The starting design was a 122-residue nanobody directed at an HPF/RaiA family ribosome-associated protein from a Saprospiraceae bacterium. Nothing was assayed; all structures and effects on binding were predicted by a model.

Target sequence: MQIIIHEGNAAHETVYPLLENGLKKFENWNPQVISAEVFCRELAGSVPENKQVEIKLNIPGQDLFVSSHKSHYEVAAKDALDKLRRQMRRRKDQLKKTL

Starting nanobody: QVQLVESGGGLVQAGGSLRLSCAASGLTGTFYRPGWFRQAPGKEREFVAAIYRTNIISYADSVKGRFTISRDNSKNTQYLQMNSLKPEDTAVYYCAALDRGASRYNSSNSYWGQGTQVTVSS

Predicted starting complex, target first:
Amino acid sequence: MQIIIHEGNAAHETVYPLLENGLKKFENWNPQVISAEVFCRELAGSVPENKQVEIKLNIPGQDLFVSSHKSHYEVAAKDALDKLRRQMRRRKDQLKKTL
Amino acid sequence: QVQLVESGGGLVQAGGSLRLSCAASGLTGTFYRPGWFRQAPGKEREFVAAIYRTNIISYADSVKGRFTISRDNSKNTQYLQMNSLKPEDTAVYYCAALDRGASRYNSSNSYWGQGTQVTVSS
Repeated sequence: MQIIIHEGNAAHETVYPLLENGLKKFENWNPQVISAEVFCRELAGSVPENKQVEIKLNIPGQDLFVSSHKSHYEVAAKDALDKLRRQMRRRKDQLKKTL
Repeated sequence: QVQLVESGGGLVQAGGSLRLSCAASGLTGTFYRPGWFRQAPGKEREFVAAIYRTNIISYADSVKGRFTISRDNSKNTQYLQMNSLKPEDTAVYYCAALDRGASRYNSSNSYWGQGTQVTVSS
């Protein structure tokens, strides 16, 4: 799948392999996945958990969206991928009910 | 010896477009993590766009929806298509490629062009 990453102020390239590997698993489980958009931003203010990672997963019929903010981008990315996995599991359960 | 040469810079009015090119010589194979950076007067050099492998593309938020990075491996050339240019885009634009095995752009782990001036007038 195509992955577009939007960076707020600097490239956080250490996160890219983590996102590639994590998102590839969703493509393997659901071949209908088209693309992903990832947003890496630093939240305003002086809070310690100000590194935000958001993921929009493009799937025919319904896009999935998750957001996480942590003290490090790598931690936020892992948390966002876990949230996305849970949403994907719920989507699969709903599709089975309609068959 | 790897050399990167930028072209396509120049003066353009706000709302206009430019296409930057970066030709590589001395690479074995294709560009490894092609990228573009820019430096405005009095500012630090900033990230613009990069291709990480074949399936990951990254952009600075400031250029989202206006700039497109691409590459042509048959010509060992990468491109930056810049649309809807603003005066804030005025900078020297640098193309870059990572050394094989490198994880980040810097002076010791990447190859850099000499830069091409882009000036956007209002």

Numbering is sequential along each chain, and residues belong to the nanobody unless marked as the target's.

CDR2 lay along the target's first strand, where N55, I57, Y59 and framework D61 made backbone hydrogen bonds with target I3, I5 and E7. Y52, I56 and S58 packed against that strand or the helix carrying target Y16. Salt bridges joined R33, R53 and D61 to target E13, E20 and R41, respectively. Framework F47 rested on target E7 and A11, K64 on target H6, and Y105 of CDR3 on target E13.

## Trial 1: R53->N + L98->P

R53 in CDR2 formed a salt bridge with target E20, and L98 in CDR3 grazed target E13. Versus the starting design, the variant was predicted to bind better, and it became the incumbent, the best design so far. N53 hydrogen-bonded to target E20, P98 made no lasting contact, and R33 lost its salt bridge. A neutral donor apparently sufficed beside target E20, but the contacts did not explain the gain.

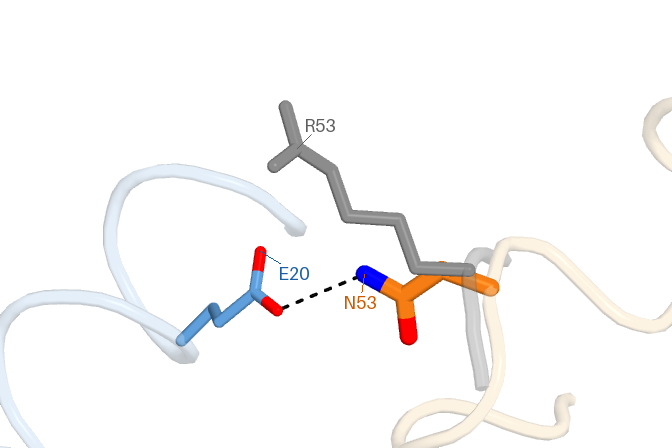
R53->N beside target E20, with the old side chain gray, the new one orange and target residues blue. Here and below, any dashes link polar atoms that lie close in one sampled model; some don't hold up in repeat predictions, and the text doesn't count them.

## Trial 2: Y52->F + Y59->N

Y52 lay against target Y16 and P17, and Y59 against target I4. The variant was predicted to be a much weaker binder than the incumbent. F52 preserved its packing, whereas N59 kept the backbone bonds but lost target I4. New hydrogen bonds elsewhere evidently did not offset the loss of that nonpolar contact, the Y52 hydroxyl, or both.

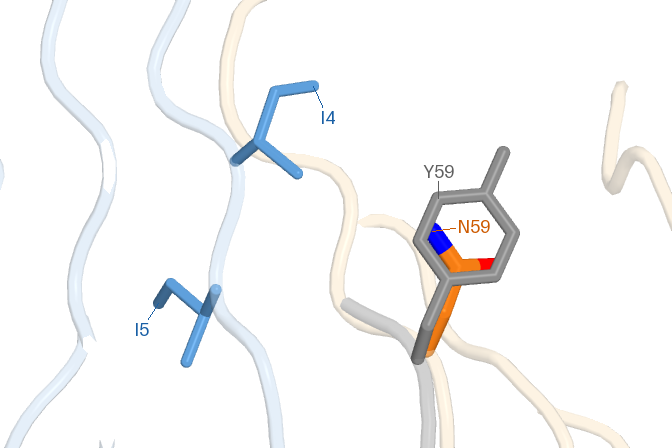
Y59->N beside target I4 and I5.

## Trial 3: N53->A + I56->F

N53 hydrogen-bonded to target E20, and I56 sat among target I3, I5, Y16 and E20. In simulations, the variant bound far less favorably than the incumbent. No reliable pose emerged. Alanine cannot make the side-chain hydrogen bond, and phenylalanine may fit poorly between the target's strand and helix.

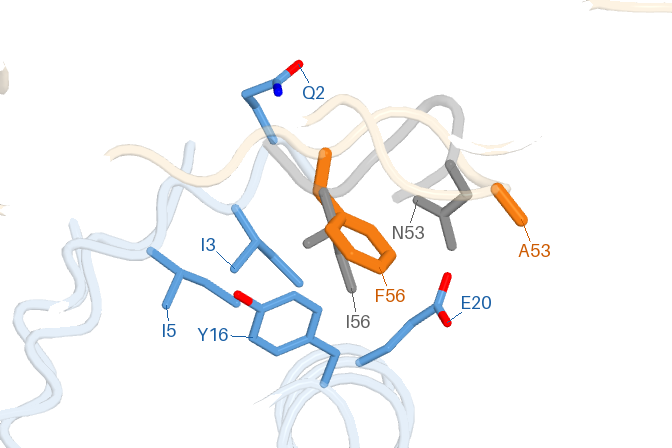
N53->A + I56->F overlaid on the incumbent's pose, near target I3, I5, Y16 and E20.

## Trial 4: N55->G + I57->L

N55 paired with the backbone of target I3, and I57 with that of target I3 and I5. Predicted binding was greatly diminished by these substitutions. The model could not place the variant confidently. Flexible glycine and the loss of a strand-favoring, beta-branched isoleucine may have loosened the paired segment.

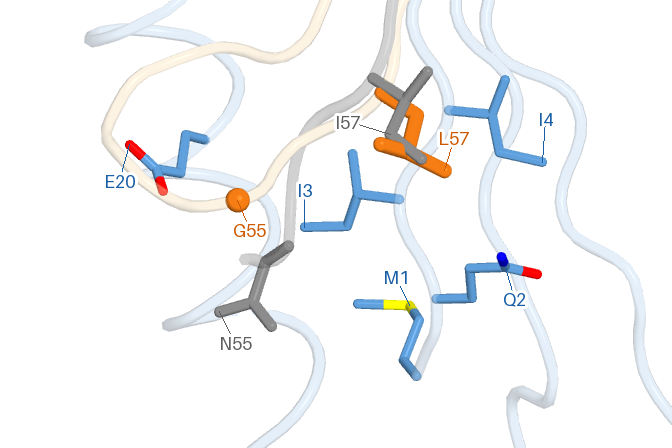
N55->G + I57->L near target Q2, I3, I4 and E20.

## Trial 5: Y59->L + S103->G

Y59 covered target I4 while pairing with the strand, and S103 in CDR3 brushed target E13. Versus the incumbent, the variant was predicted to bind far worse. Its placement was uncertain. Leucine may be a poor replacement for a broad ring against target I4, although added flexibility in CDR3 could also have contributed.

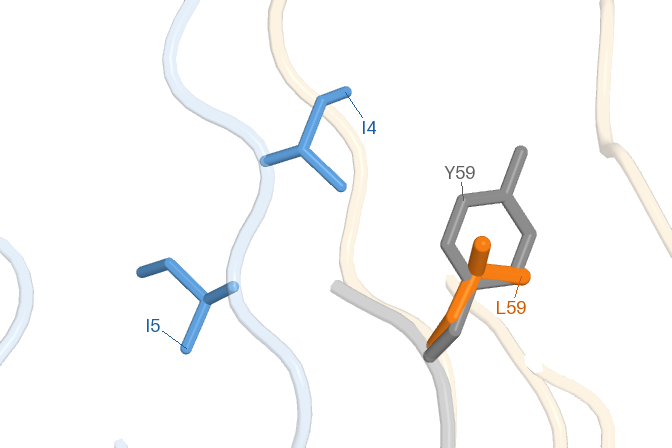
Y59->L overlaid on the incumbent's pose, beside target I4 and I5.

## Trial 6: T54->E + Y105->H

T54 in CDR2 scarcely reached target Q2, and Y105 rested on target E13. The variant was predicted to be a stronger binder than the incumbent, and both substitutions were carried forward. E54 had no persistent contact, while H105 packed against target T14. Y52 gained target E13 and K64 gained target F39, although S58 lost its hydrogen bond to target Y16. The smaller ring may have let CDR3 settle against the helix, but neither substitution was tested alone.

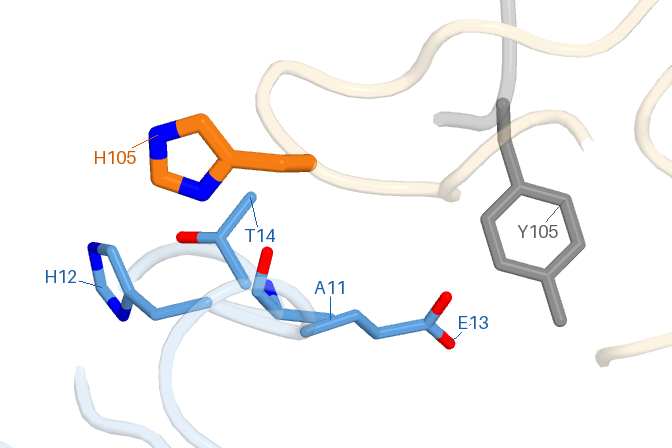
Y105->H near target E13 and T14, with the earlier binder overlaid on the new pose.

## Trial 7: Y52->S + N53->Y

Y52 packed against target E13 and Y16, and N53 hydrogen-bonded to target E20. In simulations, the variant bound far less favorably than the incumbent. It yielded no dependable structure. Serine probably left the helix face uncovered, while tyrosine may have been too long to reproduce the asparagine's bond.

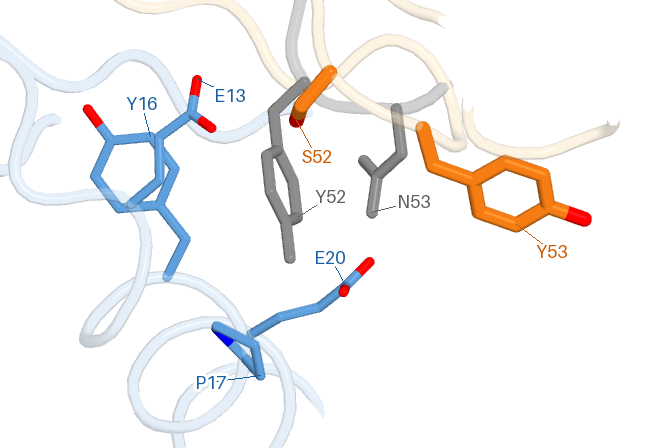
Y52->S + N53->Y overlaid on the incumbent's pose, near target E13, Y16 and E20.

## Trial 8: Y52->D + S58->R

Y52 contacted target E13 and Y16, and S58 was tucked against target I5 and Y16. Computed binding was sharply diminished by the pair. No pose could be trusted. Aspartate would replace a ring with negative charge near target E13, and arginine would probably crowd the serine's site.

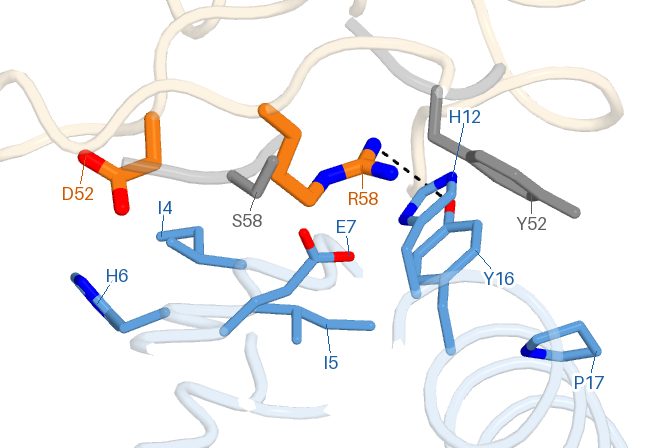
Y52->D + S58->R near target I5, E7, Y16 and P17.

## Trial 9: N53->H + I56->Y

N53 bonded to target E20, and I56 spanned the strand and helix at target I3, I5, Y16 and E20. Versus the incumbent, the variant was predicted to bind far worse. Its contacts could not be assigned. A second aromatic at position 56 again suggested crowding, though both had come with a change at position 53.

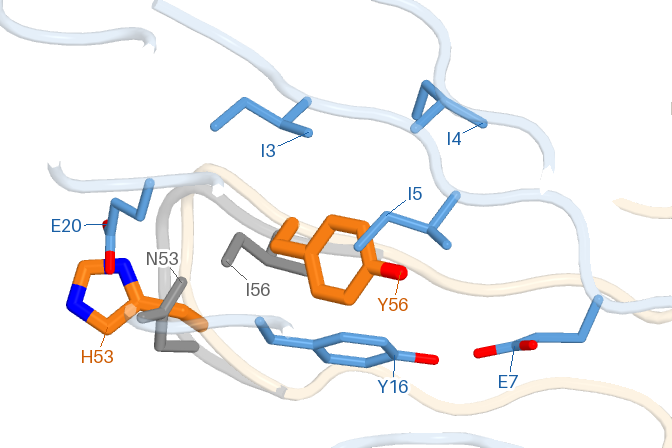
N53->H + I56->Y overlaid on the incumbent's pose, near target I3, I5, Y16 and E20.

## Trial 10: N55->K + I57->E

Both residues paired with the target's strand, and N55 in this incumbent also hydrogen-bonded to target E20. The variant was predicted to be a much weaker binder than the incumbent. The complex was poorly defined. Lysine could in principle pair with target E20, but two long, charged side chains may have supported the backbone geometry poorly.

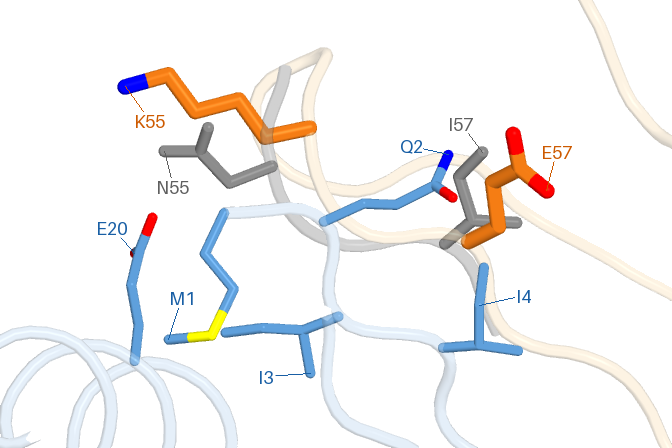
N55->K + I57->E overlaid on the incumbent's pose, near target I3, I4 and E20.

## Trial 11: Y52->D + Y59->M

Y52 lay on target E13 and Y16, and Y59 on target I4. In simulations, the variant bound far less favorably than the incumbent. No convincing arrangement was found. Removing both rings probably weakened packing on helix and strand together, with aspartate possibly repelling target E13.

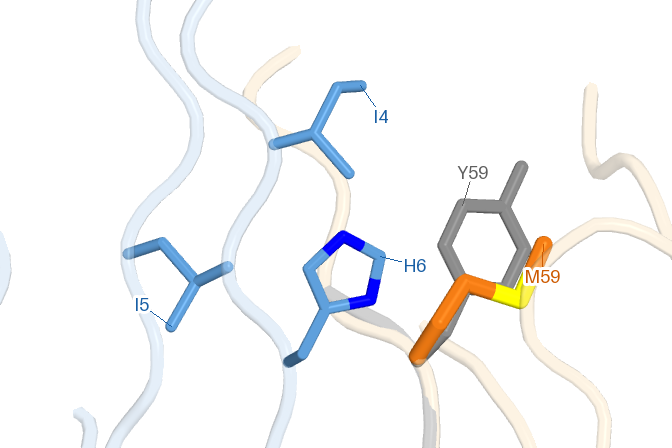
Y59->M overlaid on the incumbent's pose, beside target I4, I5 and H6.

## Trial 12: I56->G + H105->F

I56 touched target I3, I5, Y16 and E20, and H105 touched target T14. Modelled binding was greatly diminished by the substitutions. The pose was unresolved. Glycine would empty the space that isoleucine filled, a plausible cause, although losing the polar ring at position 105 may also have mattered.

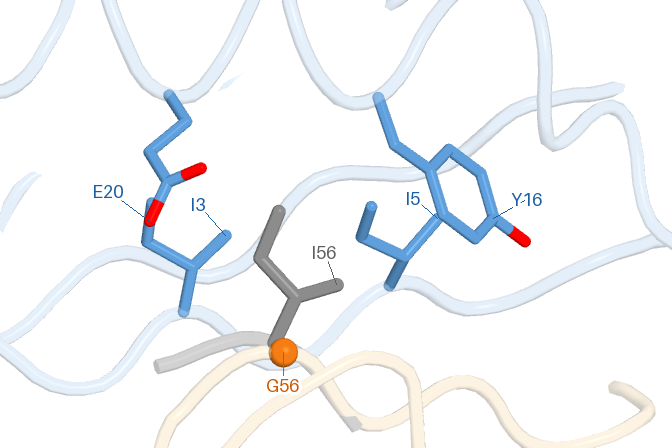
I56->G overlaid on the incumbent's pose, among target I3, I5, Y16 and E20.

## Trial 13: N55->Y + S58->D

N55 hydrogen-bonded to target I3 and E20, and S58 sat against target I5 and Y16. Versus the incumbent, the variant was predicted to bind far worse. It could not be positioned reliably. Tyrosine may have forfeited the bond to target E20, and burying aspartate against largely nonpolar side chains would be costly.

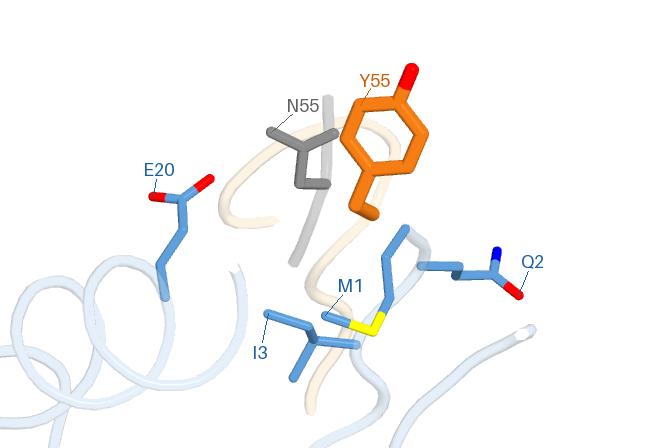
N55->Y overlaid on the incumbent's pose, near target M1, Q2, I3 and E20.

## Trial 14: S58->K + S103->G

S58 contacted target I5 and Y16, while S103 skimmed target E13 and T14. The variant was predicted to be a much weaker binder than the incumbent. K58 formed a salt bridge with target E13 and kept target Y16, but lost target I5. G103 made no stable contact, and F47 came away from target E7 and A11. Accommodating lysine may have cost more in packing than the salt bridge returned, though glycine's share was unknown.

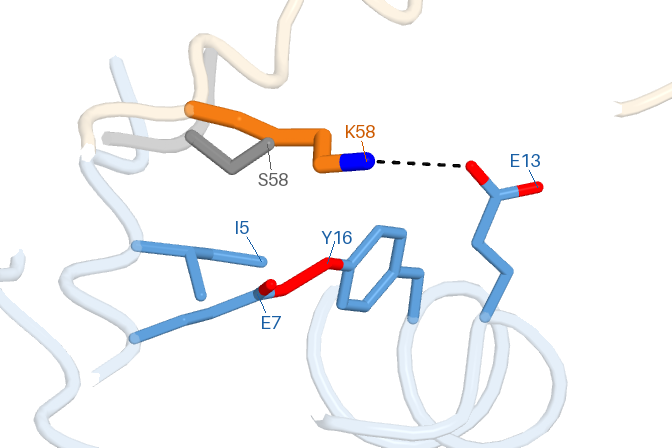
S58->K among target I5, E7, E13 and Y16.

## Trial 15: R33->S + S103->H

R33 in CDR1 made only glancing contact with target E13, as did S103 with target E13 and T14. In simulations, the variant bound about as favorably as the incumbent, which was retained. S33 had no regular partner, and H103 packed against both target residues. I57 gained target I4 and S58 regained its hydrogen bond to target Y16, while K64 lost target F39. These changes were presumably minor or offset one another.

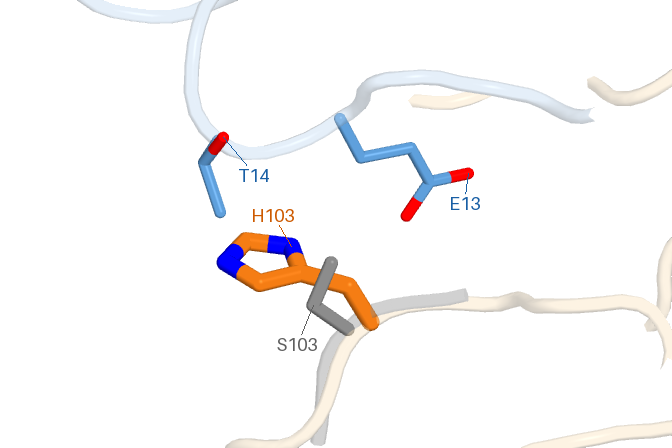
S103->H beside target E13 and T14.

## Trial 16: Y52->F + R104->S

Y52 rested on target E13 and Y16. R104 in CDR3 held target E13 through packing, a salt bridge and a backbone hydrogen bond. Predicted binding was diminished by the pair. F52 retained its packing, but S104 kept only the backbone bond, and new hydrogen bonds from H105 to target E13 apparently did not compensate. The lost arginine contacts were a likely cause, though the missing Y52 hydroxyl could not be excluded.

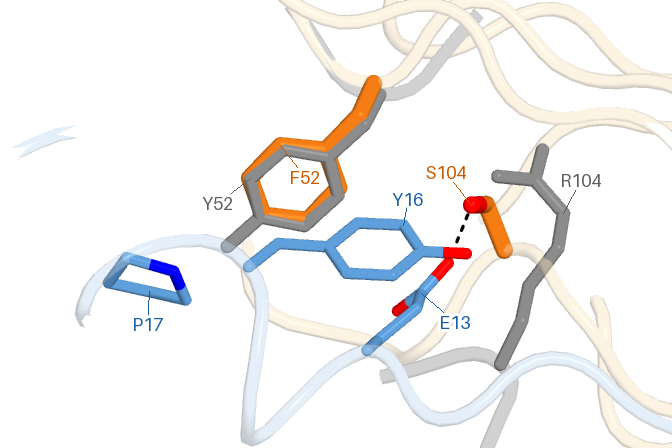
Y52->F + R104->S near target E13, Y16 and P17.

## Trial 17: A50->V + Y52->R

A50 in CDR2 had no consistent target contact, and Y52 covered target E13 and Y16. Versus the incumbent, the variant was predicted to bind far worse. V50 remained unengaged, while R52 kept target Y16 and formed salt bridges with target E7 and E13. Among other shifts, N55 lost its bond to target E20 and I56 lost target Y16. The new charge pairs, or valine's bulk, may have pulled CDR2 out of its fit.

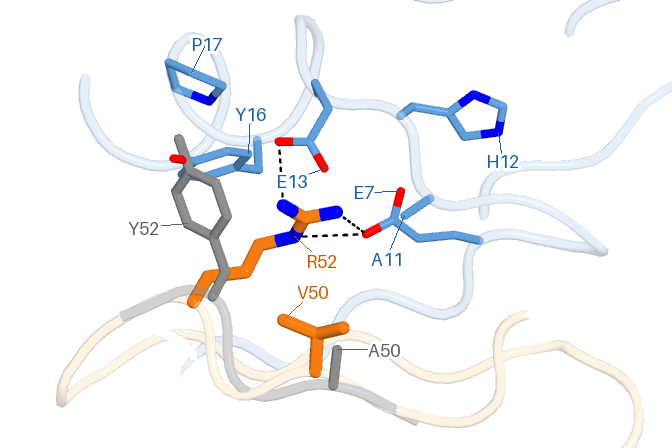
A50->V + Y52->R near target E7, E13 and Y16.

## Trial 18: S58->A + S108->P

S58 lay against target I5 and Y16, and S108 in CDR3 had no sustained contact. The variant was predicted to be about as effective a binder as the incumbent and was not carried forward. A58 touched only target Y16, P108 stayed off the target, and K64 lost target F39. Alongside the arginine, aspartate and lysine variants, this suggested that a small, uncharged residue mattered more at position 58 than a hydroxyl.

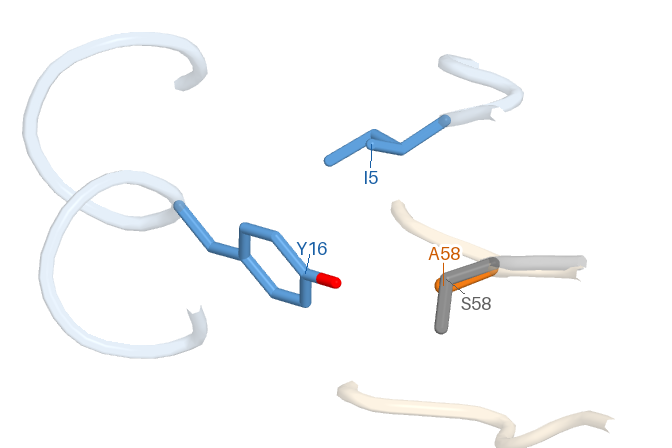
S58->A beside target I5 and Y16.

## Trial 19: N55->G + R104->S

N55 bonded to target I3 and E20, and R104 formed a salt bridge with target E13. In simulations, the variant bound far less favorably than the incumbent. Its geometry remained uncertain. The pair removed side-chain partners of two glutamates on the target's helix, which probably loosened CDR2 and CDR3 together.

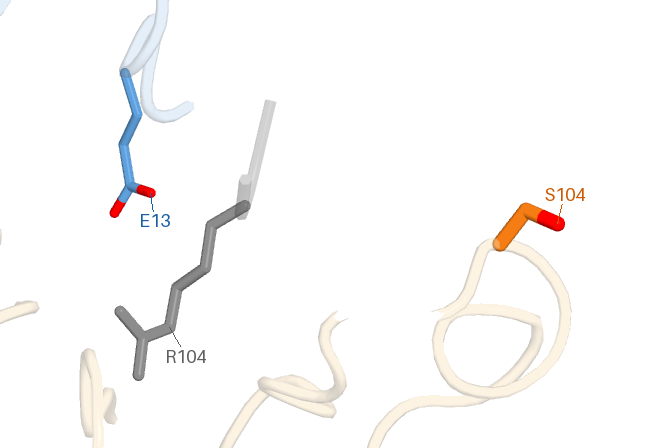
R104->S overlaid on the incumbent's pose, beside target E13.

## The final design and the target's preferences

The best design came from trial 6 and carried R53->N + T54->E + L98->P + Y105->H. It was predicted to bind far better than the starting design, with moderate confidence in the modelled interface.

Final nanobody: QVQLVESGGGLVQAGGSLRLSCAASGLTGTFYRPGWFRQAPGKEREFVAAIYNENIISYADSVKGRFTISRDNSKNTQYLQMNSLKPEDTAVYYCAAPDRGASRHNSSNSYWGQGTQVTVSS

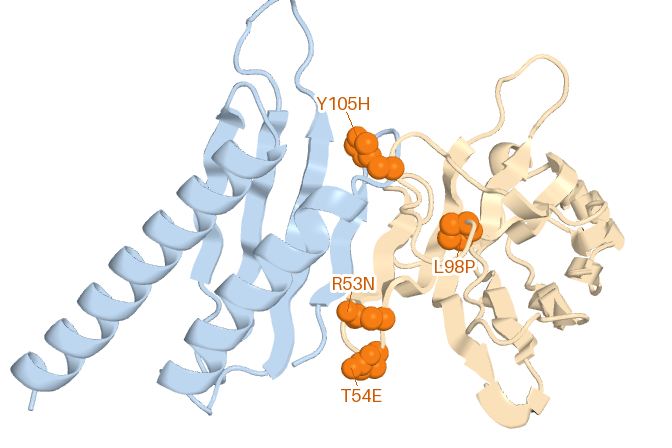
The whole final complex, with the target pale blue, the binder pale orange and side chains that differ from the start as orange spheres.

The predictions favored a binder that paired its backbone at positions 55, 57, 59 and 61 with target I3, I5 and E7 while covering the adjacent helix. Because substitutions came in pairs, preferences at single positions remain inferences. They pointed to isoleucine at 56 between strand and helix, a strand-favoring isoleucine at 57, and serine or alanine at 58. Tyrosine was favored at 52, against target E13 and Y16, and at 59, against target I4.

The helix's polar residues were best served by asparagines at 53 and 55 for target E20, arginine at 104 for target E13, and histidine at 105 for target T14. Positions 33, 103 and 108 tolerated some change. The predictions disfavored aromatics or glycine at 56, long or charged residues at 58, replacement of either tyrosine, and disturbance of N55 or I57. They also argued against adding salt bridges at the expense of existing packing.